Engineer: The target is a bacterial nucleotidyl transferase domain-containing protein.

Target sequence: MKAIILAAGRGERMRPLTLKTPKPLLSVGNMTLIDHALYQLRIAGITDVVINVHHLGEQIMQHCGDGSAIGMCIQYSIENELLETGGGIYQALPLLGDKPFLVVSADVWTAYPLKQLTQKNVSGAHLVFVDNPDFHPKGDYGLDSKGIVHFDTSIKYTYANIAVLHPDLFRDEKAGVFRLSTVFHRAIKKGVMTGEHYTGVWHNVGTPNDLERLGPAHKYPLGLNGTTFPD

Starting nanobody, numbered sequentially along the chain: ELQLVESGGGLVQAGGSLTVSCAASGDILLLPFMGWSRQAPGKERELVAEINFLGTTNYADTVKGRFTISRDNAKNTLYLQMNSLKPEDTAMYYCAAKTSVGEPVYSHWGQGTQVTVSG

The two are predicted to dock like this:
Amino acid sequence: MKAIILAAGRGERMRPLTLKTPKPLLSVGNMTLIDHALYQLRIAGITDVVINVHHLGEQIMQHCGDGSAIGMCIQYSIENELLETGGGIYQALPLLGDKPFLVVSADVWTAYPLKQLTQKNVSGAHLVFVDNPDFHPKGDYGLDSKGIVHFDTSIKYTYANIAVLHPDLFRDEKAGVFRLSTVFHRAIKKGVMTGEHYTGVWHNVGTPNDLERLGPAHKYPLGLNGTTFPD
Amino acid sequence: ELQLVESGGGLVQAGGSLTVSCAASGDILLLPFMGWSRQAPGKERELVAEINFLGTTNYADTVKGRFTISRDNAKNTLYLQMNSLKPEDTAMYYCAAKTSVGEPVYSHWGQGTQVTVSG
């Protein structure tokens, strides 16, 4: 299974940090956000990876390289304008091929075990959902008892930016700027979208405060008081 | 179960160089972090160098510019090249690893290899 890491955002909520450093290269401890995404894919056994880039994309490409040193093959989809997530994935489809592929976001710091998705066979899509975070209290979609995704249920969950997509979802789209939600709404109407609810560690890293909340790594630099880390 | 075995310690004169090695029993590309700690007699253990999954390195100020952490992924081996050694670098050197990204501390340790700097 191939994967795409979504890394094309401008990171405007991270300013001024993102004026000179792209958001995927911001660190939690001694690991950048994109290092975390690559690590999660590697331990899941996914080694064929596409990364879409835009803002400061040269730095991302220089940092990640071709992946050979870490047992991966990394290819880049260079976006000359912001295409939104739908448009960005559409542009990357020639690199992703004609089989289902995994989508992850560089914005997500999670313990979700991506290996569970590597055997997922979908006719449309399979989405990972989380409990609604404070920044998105209404959620996106609901799940029924069979794991089918629906609009306008009494209980909604938030899309975790982790999914398996079939490339046929994009058959009727054209190159350009469009949101992934456009594609998801068609898949829901066709009844070809499933999902699962994950209750473990998941964070969407959108602001400098989100980086601080992720942990003590910013507070405990290497070489200080060496043998113990506070909680 | 991950096992870490250090080697290459010894006696070296001040200003000299030494490389210590750590053999891992598993694929080191599955480890989010590996590092080197040292402990001198009567001192607390100090993390001196760290390397992450992607090969990004970090160093304690006391060794920066003199020590280099590296790895050979095909051999599952971690290295510490120590240059311009000083008597205060005399310590037991331990290889360490984290097995998950969320671990706040290094959870896996080798038995250590002694480095003694004389003169």

Analyst: All structures and binding effects here are predicted by computation rather than measured in a laboratory.

Engineer: What does mutating binder Gly102 to Phe do?

Analyst: This CDR3 glycine has no stable contact with the target. The mutant outperforms the start in silico and becomes the current lead. Phe102 lies against target His36, Trp109, Thr110, Ala111, Val201 and His218, while binder Leu54 loses target Leu38. The ring probably fills a largely nonpolar patch that glycine leaves empty.

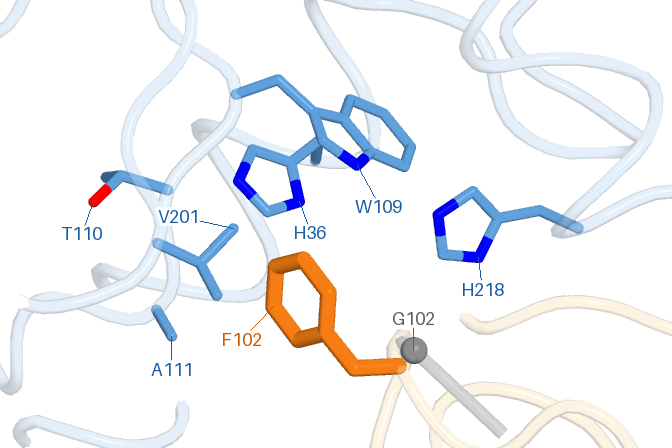
Binder Gly102 to Phe, with the old residue gray, the new one orange, and target His36, Trp109, Thr110, Ala111, Val201 and His218 blue. Throughout, dashed lines are the polar contacts of just the one model drawn; some don't hold up in repeat predictions, and the text doesn't count them.

Engineer: What about binder Phe102 to Ala with Pro104 to Val?

Analyst: Phe102 covers that patch, and Pro104, also in CDR3, grazes target Tyr220. Predicted binding is weaker than for the current lead, which stays. Ala102 loses the ring's contacts, Val104 meets target Ala217, and binder Asn58 loses a hydrogen bond to target Asn30. Removing the ring is the likely cause, though Val104 may contribute.

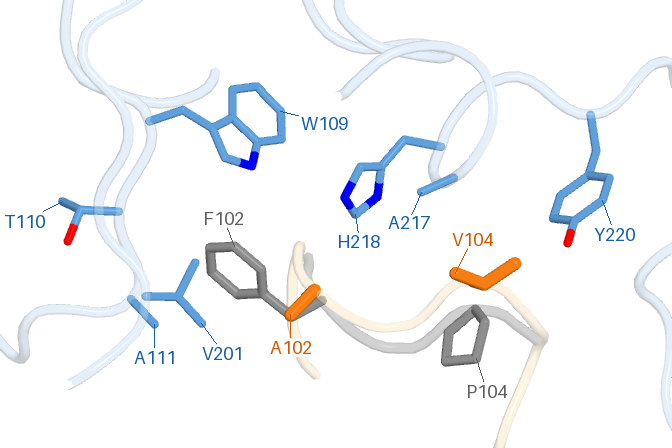
Binder Phe102 to Ala and Pro104 to Val, near target Trp109, Val201, Ala217 and Tyr220.

Engineer: And binder Asp27 to Glu with Asn58 to Asp?

Analyst: Asp27 in CDR1 forms a salt bridge with target Arg42. Asn58 in CDR2 hydrogen-bonds to target Asn30 and touches Leu222. Predicted binding is about the same, so neither mutation is kept. Glu27 loses the bridge, Asp58 only brushes its partners, and binder Phe53 gains target Met31. The lost polar contacts may be worth little because water competes for them.

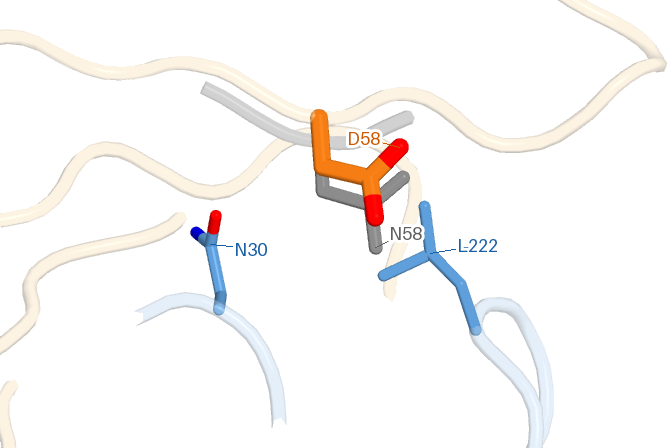
Binder Asn58 to Asp, with target Asn30 and Leu222.

Engineer: How does binder Phe33 to Ser with Glu50 to Leu fare?

Analyst: Phe33 in CDR1 rests against target Asn30 and Met31, and Glu50 in CDR2 hydrogen-bonds to that asparagine. The predicted effect is neutral, and the current lead stands. Ser33 now hydrogen-bonds to target Asn30, while Leu50 touches it and target Leu222. Binder Asp27 and Asn58 lose their salt bridge and hydrogen bond, but binder Leu30, Leu47 and Phe53 gain contacts. These exchanges may cancel out.

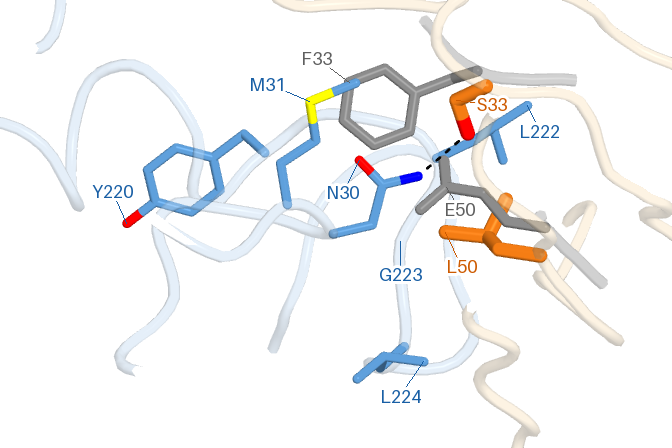
Binder Phe33 to Ser and Glu50 to Leu, near target Asn30, Met31 and Leu222.

Engineer: What happens with binder Leu30 to Asn and Leu54 to Met?

Analyst: Leu30 in CDR1 touches target Ile43 and makes a backbone hydrogen bond to Tyr39. Leu54 in CDR2 contacts target Asp35, His63 and Ile70. This mutant is predicted to bind much more tightly and becomes the current lead.

Binder Asn30 keeps the backbone bond but leaves Ile43. Met54 touches target Asp35, Leu38 and Ile70. Hydrogen bonds from binder Asn52 to target Asp35 and binder Asn58 to target Asn30 disappear. Flexible methionine may fit this nonpolar surface better than branched leucine, but neither mutation can be credited alone.

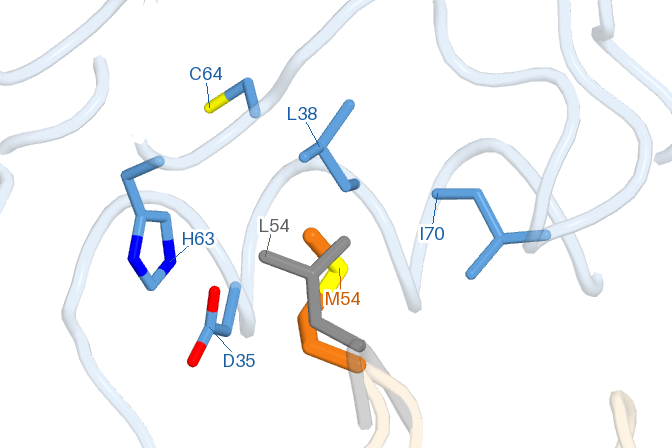
Binder Leu54 to Met, among target Asp35, Leu38, His63, Cys64 and Ile70.

Engineer: What about binder Glu50 to His with Tyr59 to Asp?

Analyst: Glu50 hydrogen-bonds to target Asn30, and Tyr59 in CDR2 skims target Leu222. The mutant roughly matches the current lead in silico and is not kept. His50 rests against target Asn30 and Leu222 without the bond, and Asp59 has no lasting contact. Neither original side chain seems essential.

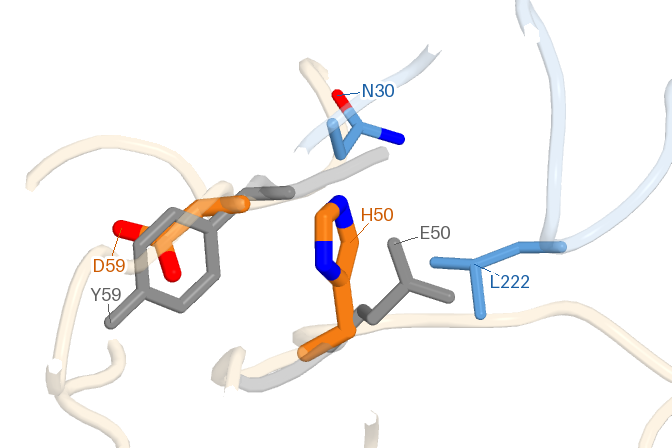
Binder Glu50 to His and Tyr59 to Asp, with target Asn30 and Leu222.

Engineer: And binder Asn30 to Asp with Tyr59 to Val?

Analyst: Binder Asn30 bonds to target Tyr39 through its backbone, and Tyr59 just reaches target Leu222. Predicted binding hardly changes, so the current lead remains. Asp30 retains the bond and adds a salt bridge to target Arg42, while Val59 stays marginal. The bridge may add little because binder Asp27 already pairs with that arginine.

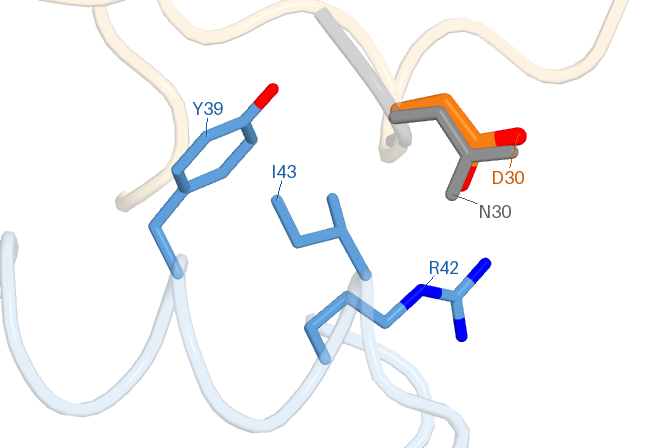
Binder Asn30 to Asp, beside target Tyr39, Arg42 and Ile43.

Engineer: What does binder Glu50 to Asp do alone?

Analyst: It shortens the side chain that hydrogen-bonds to target Asn30. The predicted effect is negligible, and Glu50 stays. Asp50 gives up the bond and touches target Phe229, while binder Leu47 gains target Thr227. As with leucine and histidine here, the bond appears dispensable.

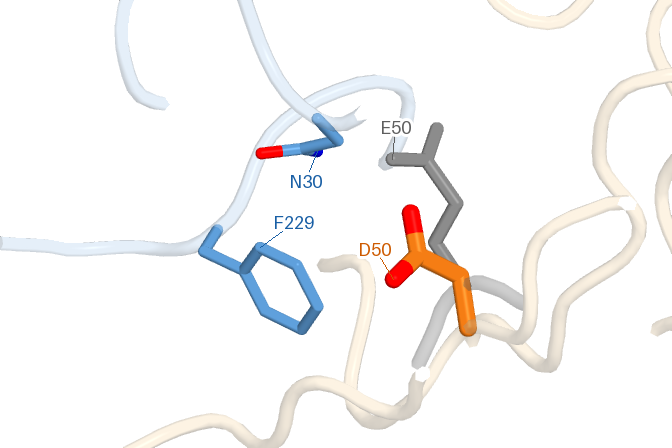
Binder Glu50 to Asp, with target Asn30 and Phe229.

Engineer: How about binder Asp27 to Glu with Phe33 to His?

Analyst: Asp27 pairs with target Arg42, and Phe33 lies over target Asn30 and Met31. The mutant underperforms the current lead in silico and is dropped. Both new residues preserve those interactions, and binder Phe53 gains target Met31, so the contacts do not explain the decline. Glu27 and a polar residue at 33 each appear in an earlier neutral mutant, which makes either hard to blame.

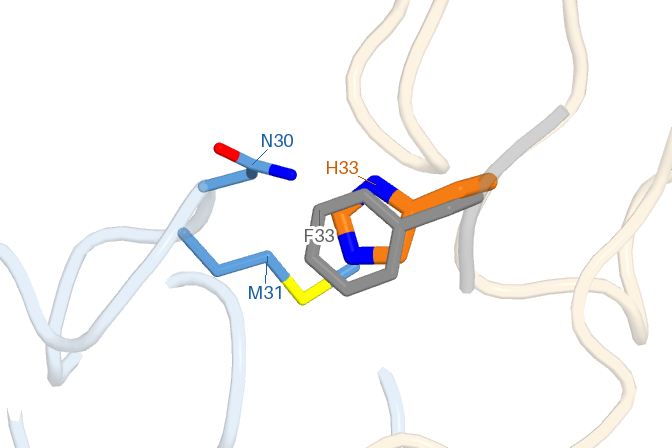
Binder Phe33 to His, beside target Asn30 and Met31.

Engineer: What follows from binder Asn52 to Phe with Phe53 to Tyr?

Analyst: Both are in CDR2. Asn52 hydrogen-bonds to the backbone of target Asn30, and Phe53 nestles among target Leu38, Tyr39, Arg42 and Ile70. The predicted effect is strongly negative, so the current lead stays. Phe52 touches target Asn30 without bonding, and Tyr53 keeps the same neighbours. Binder Glu50 gains target Leu222, and binder Leu47 loses target Phe229. The lost bond, added bulk or a hydroxyl in nonpolar surroundings could each be responsible.

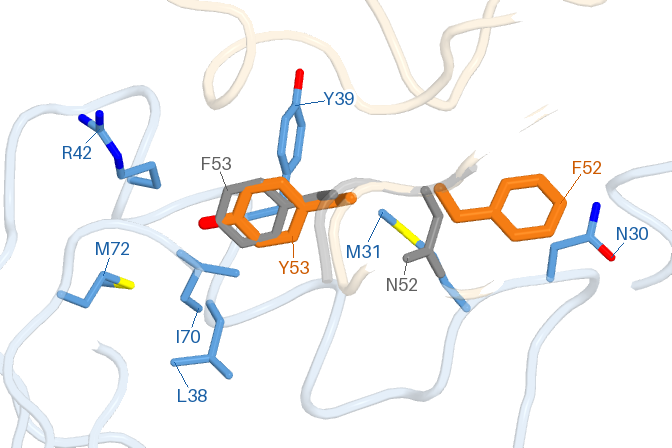
Binder Asn52 to Phe and Phe53 to Tyr, near target Asn30, Leu38, Tyr39, Arg42 and Ile70.

Engineer: And binder Asn52 to Trp with Thr57 to Ala?

Analyst: Asn52 makes that bond to the target backbone, while Thr57 in CDR2 has no consistent partner. Predicted binding is far weaker, and neither mutation is kept. Trp52 leans on target Asn30 without the bond, Ala57 remains unengaged, and binder Val101 loses target Trp109. The decline with both Phe52 and Trp52 suggests that this position suits a small polar residue, although neither mutation appears alone.

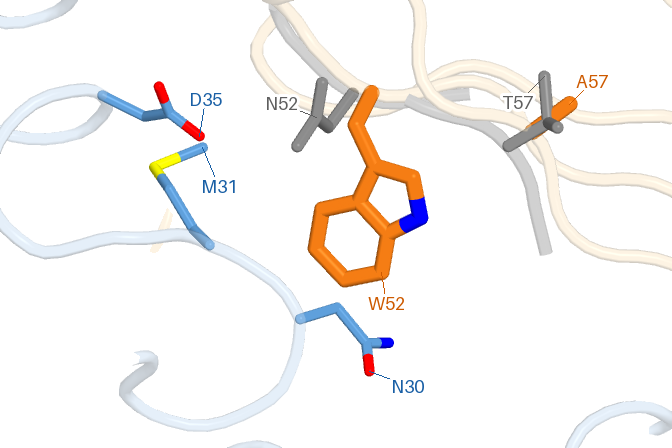
Binder Asn52 to Trp and Thr57 to Ala, with target Asn30, Met31 and Asp35.

Engineer: What about binder Phe53 to Ile?

Analyst: The ring contacts target Leu38, Tyr39, Arg42 and Ile70. This mutant is predicted to bind much more weakly than the current lead and is discarded. Ile53 retains only Tyr39. Binder Asn30 also loses its backbone bond to that tyrosine, and binder Leu47 loses target Phe229. Isoleucine probably cannot span the space between the target helix and the loop carrying Ile70.

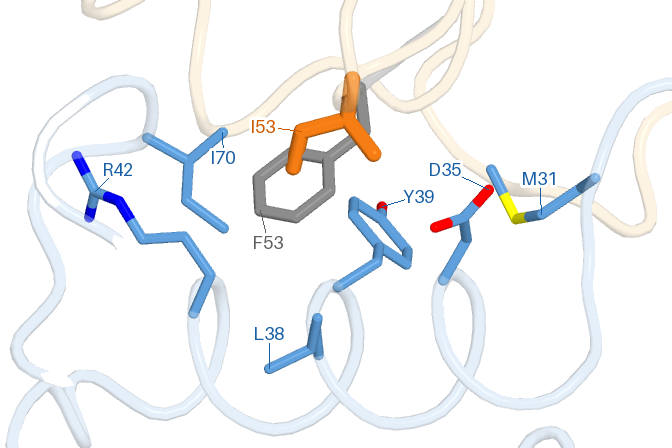
Binder Phe53 to Ile, among target Leu38, Tyr39, Arg42 and Ile70.

Engineer: How does binder Met54 to His compare?

Analyst: Met54 sits against target Asp35, Leu38 and Ile70. The mutant underperforms by a wide margin in silico, so methionine stays. His54 hydrogen-bonds to target Asp35 and touches His63, but leaves Leu38 and Ile70. Binder Asn58 regains its bond to target Asn30, and binder Leu47 loses target Phe229. The added hydrogen bonds apparently cannot replace the nonpolar contact.

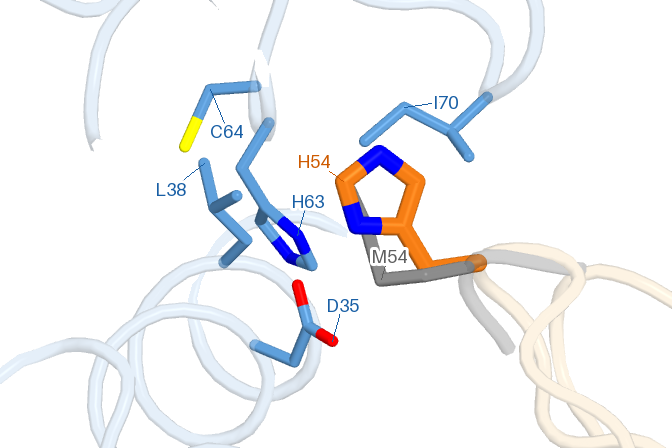
Binder Met54 to His, near target Asp35, Leu38, His63 and Ile70.

Engineer: And binder Phe53 to Leu?

Analyst: This replaces the ring lying among target Leu38, Tyr39, Arg42 and Ile70. Predicted binding is much weaker, leaving the current lead in place. Leu53 holds only Tyr39, and a new backbone hydrogen bond from binder Thr99 to that tyrosine does not compensate. Leucine and isoleucine are both hydrophobic, so the ring's size and flat shape likely matter.

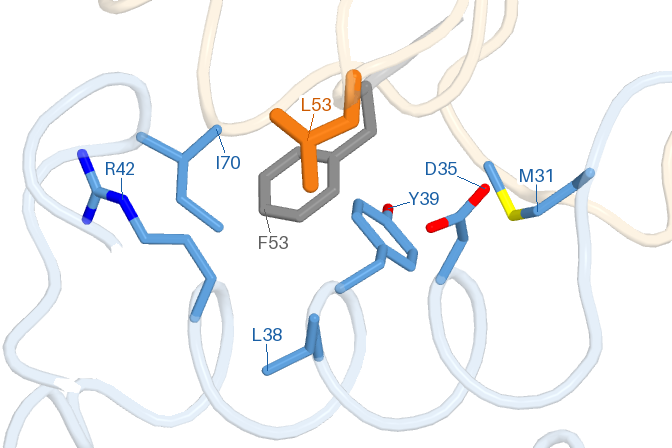
Binder Phe53 to Leu, among target Leu38, Tyr39, Arg42 and Ile70.

Engineer: What does binder Asn58 to His do?

Analyst: In the current lead, Asn58 only grazes target Asn30. The mutant performs about equally in silico and is not adopted. His58 makes fuller contact with that asparagine, but this position seems to contribute little.

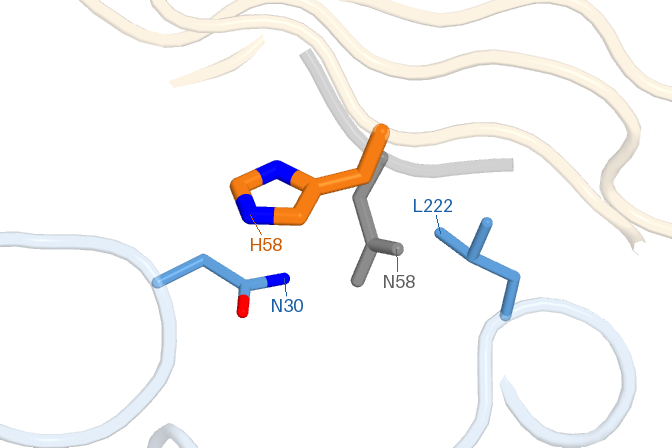
Binder Asn58 to His, with target Asn30 and Leu222.

Engineer: What about binder Tyr59 to Gly?

Analyst: Tyr59 has only a glancing contact with target Leu222. Predicted binding is essentially unchanged, and the current lead stays. Gly59 makes no persistent contact, while binder Leu47 gains target Leu224. Together with the aspartate and valine mutants, this suggests that the side chain matters little to the interface.

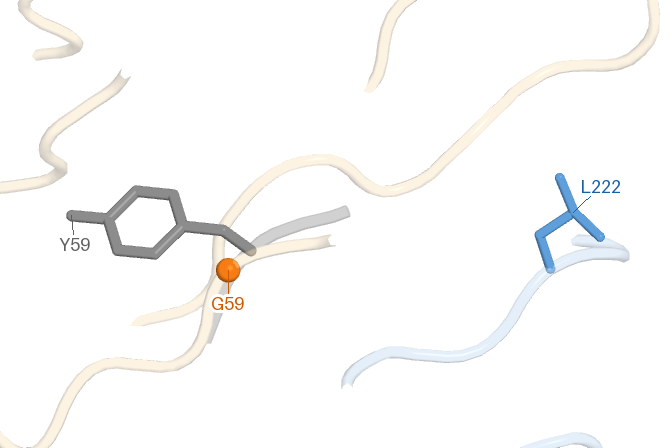
Binder Tyr59 to Gly, beside target Leu222.

Engineer: Which design ranks highest overall?

Analyst: The nanobody carrying Leu30 to Asn, Leu54 to Met and Gly102 to Phe. It is predicted to bind far more tightly than the start, and its interface is modelled with confidence.

Its sequence: ELQLVESGGGLVQAGGSLTVSCAASGDILNLPFMGWSRQAPGKERELVAEINFMGTTNYADTVKGRFTISRDNAKNTLYLQMNSLKPEDTAMYYCAAKTSVFEPVYSHWGQGTQVTVSG

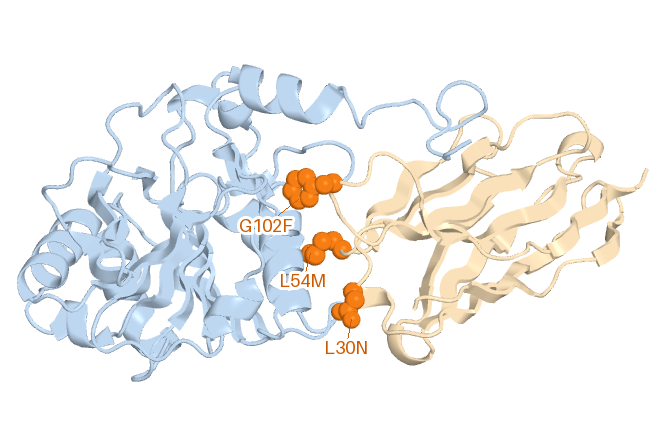
The whole final complex, with the target pale blue, the binder pale orange and the side chains that differ from the start as orange spheres.

Engineer: What does this target want from a binder?

Analyst: The predictions favor well-fitted hydrophobic side chains in CDR2 and CDR3. That means phenylalanine at binder position 53 against target Leu38, Tyr39, Arg42 and Ile70, and another at 102 on the patch around target His36, Trp109 and Val201. They also favor methionine at binder 54, reaching target Leu38 and Ile70, though its gain is seen only together with asparagine at binder 30. Position 30 bonds to target Tyr39 through its backbone, while position 52 seems to need a small polar side chain that bonds to the backbone of target Asn30.

Binder positions 50, 58 and 59 tolerate the replacements tried, and an extra hydrogen bond or salt bridge does not guarantee stronger predicted binding. In the binder, the predictions argue against leucine or isoleucine at 53 and histidine at 54. With less certainty, since the mutations come in pairs, they also disfavor bulky aromatics at 52, alanine at 102, and Glu27 combined with His33.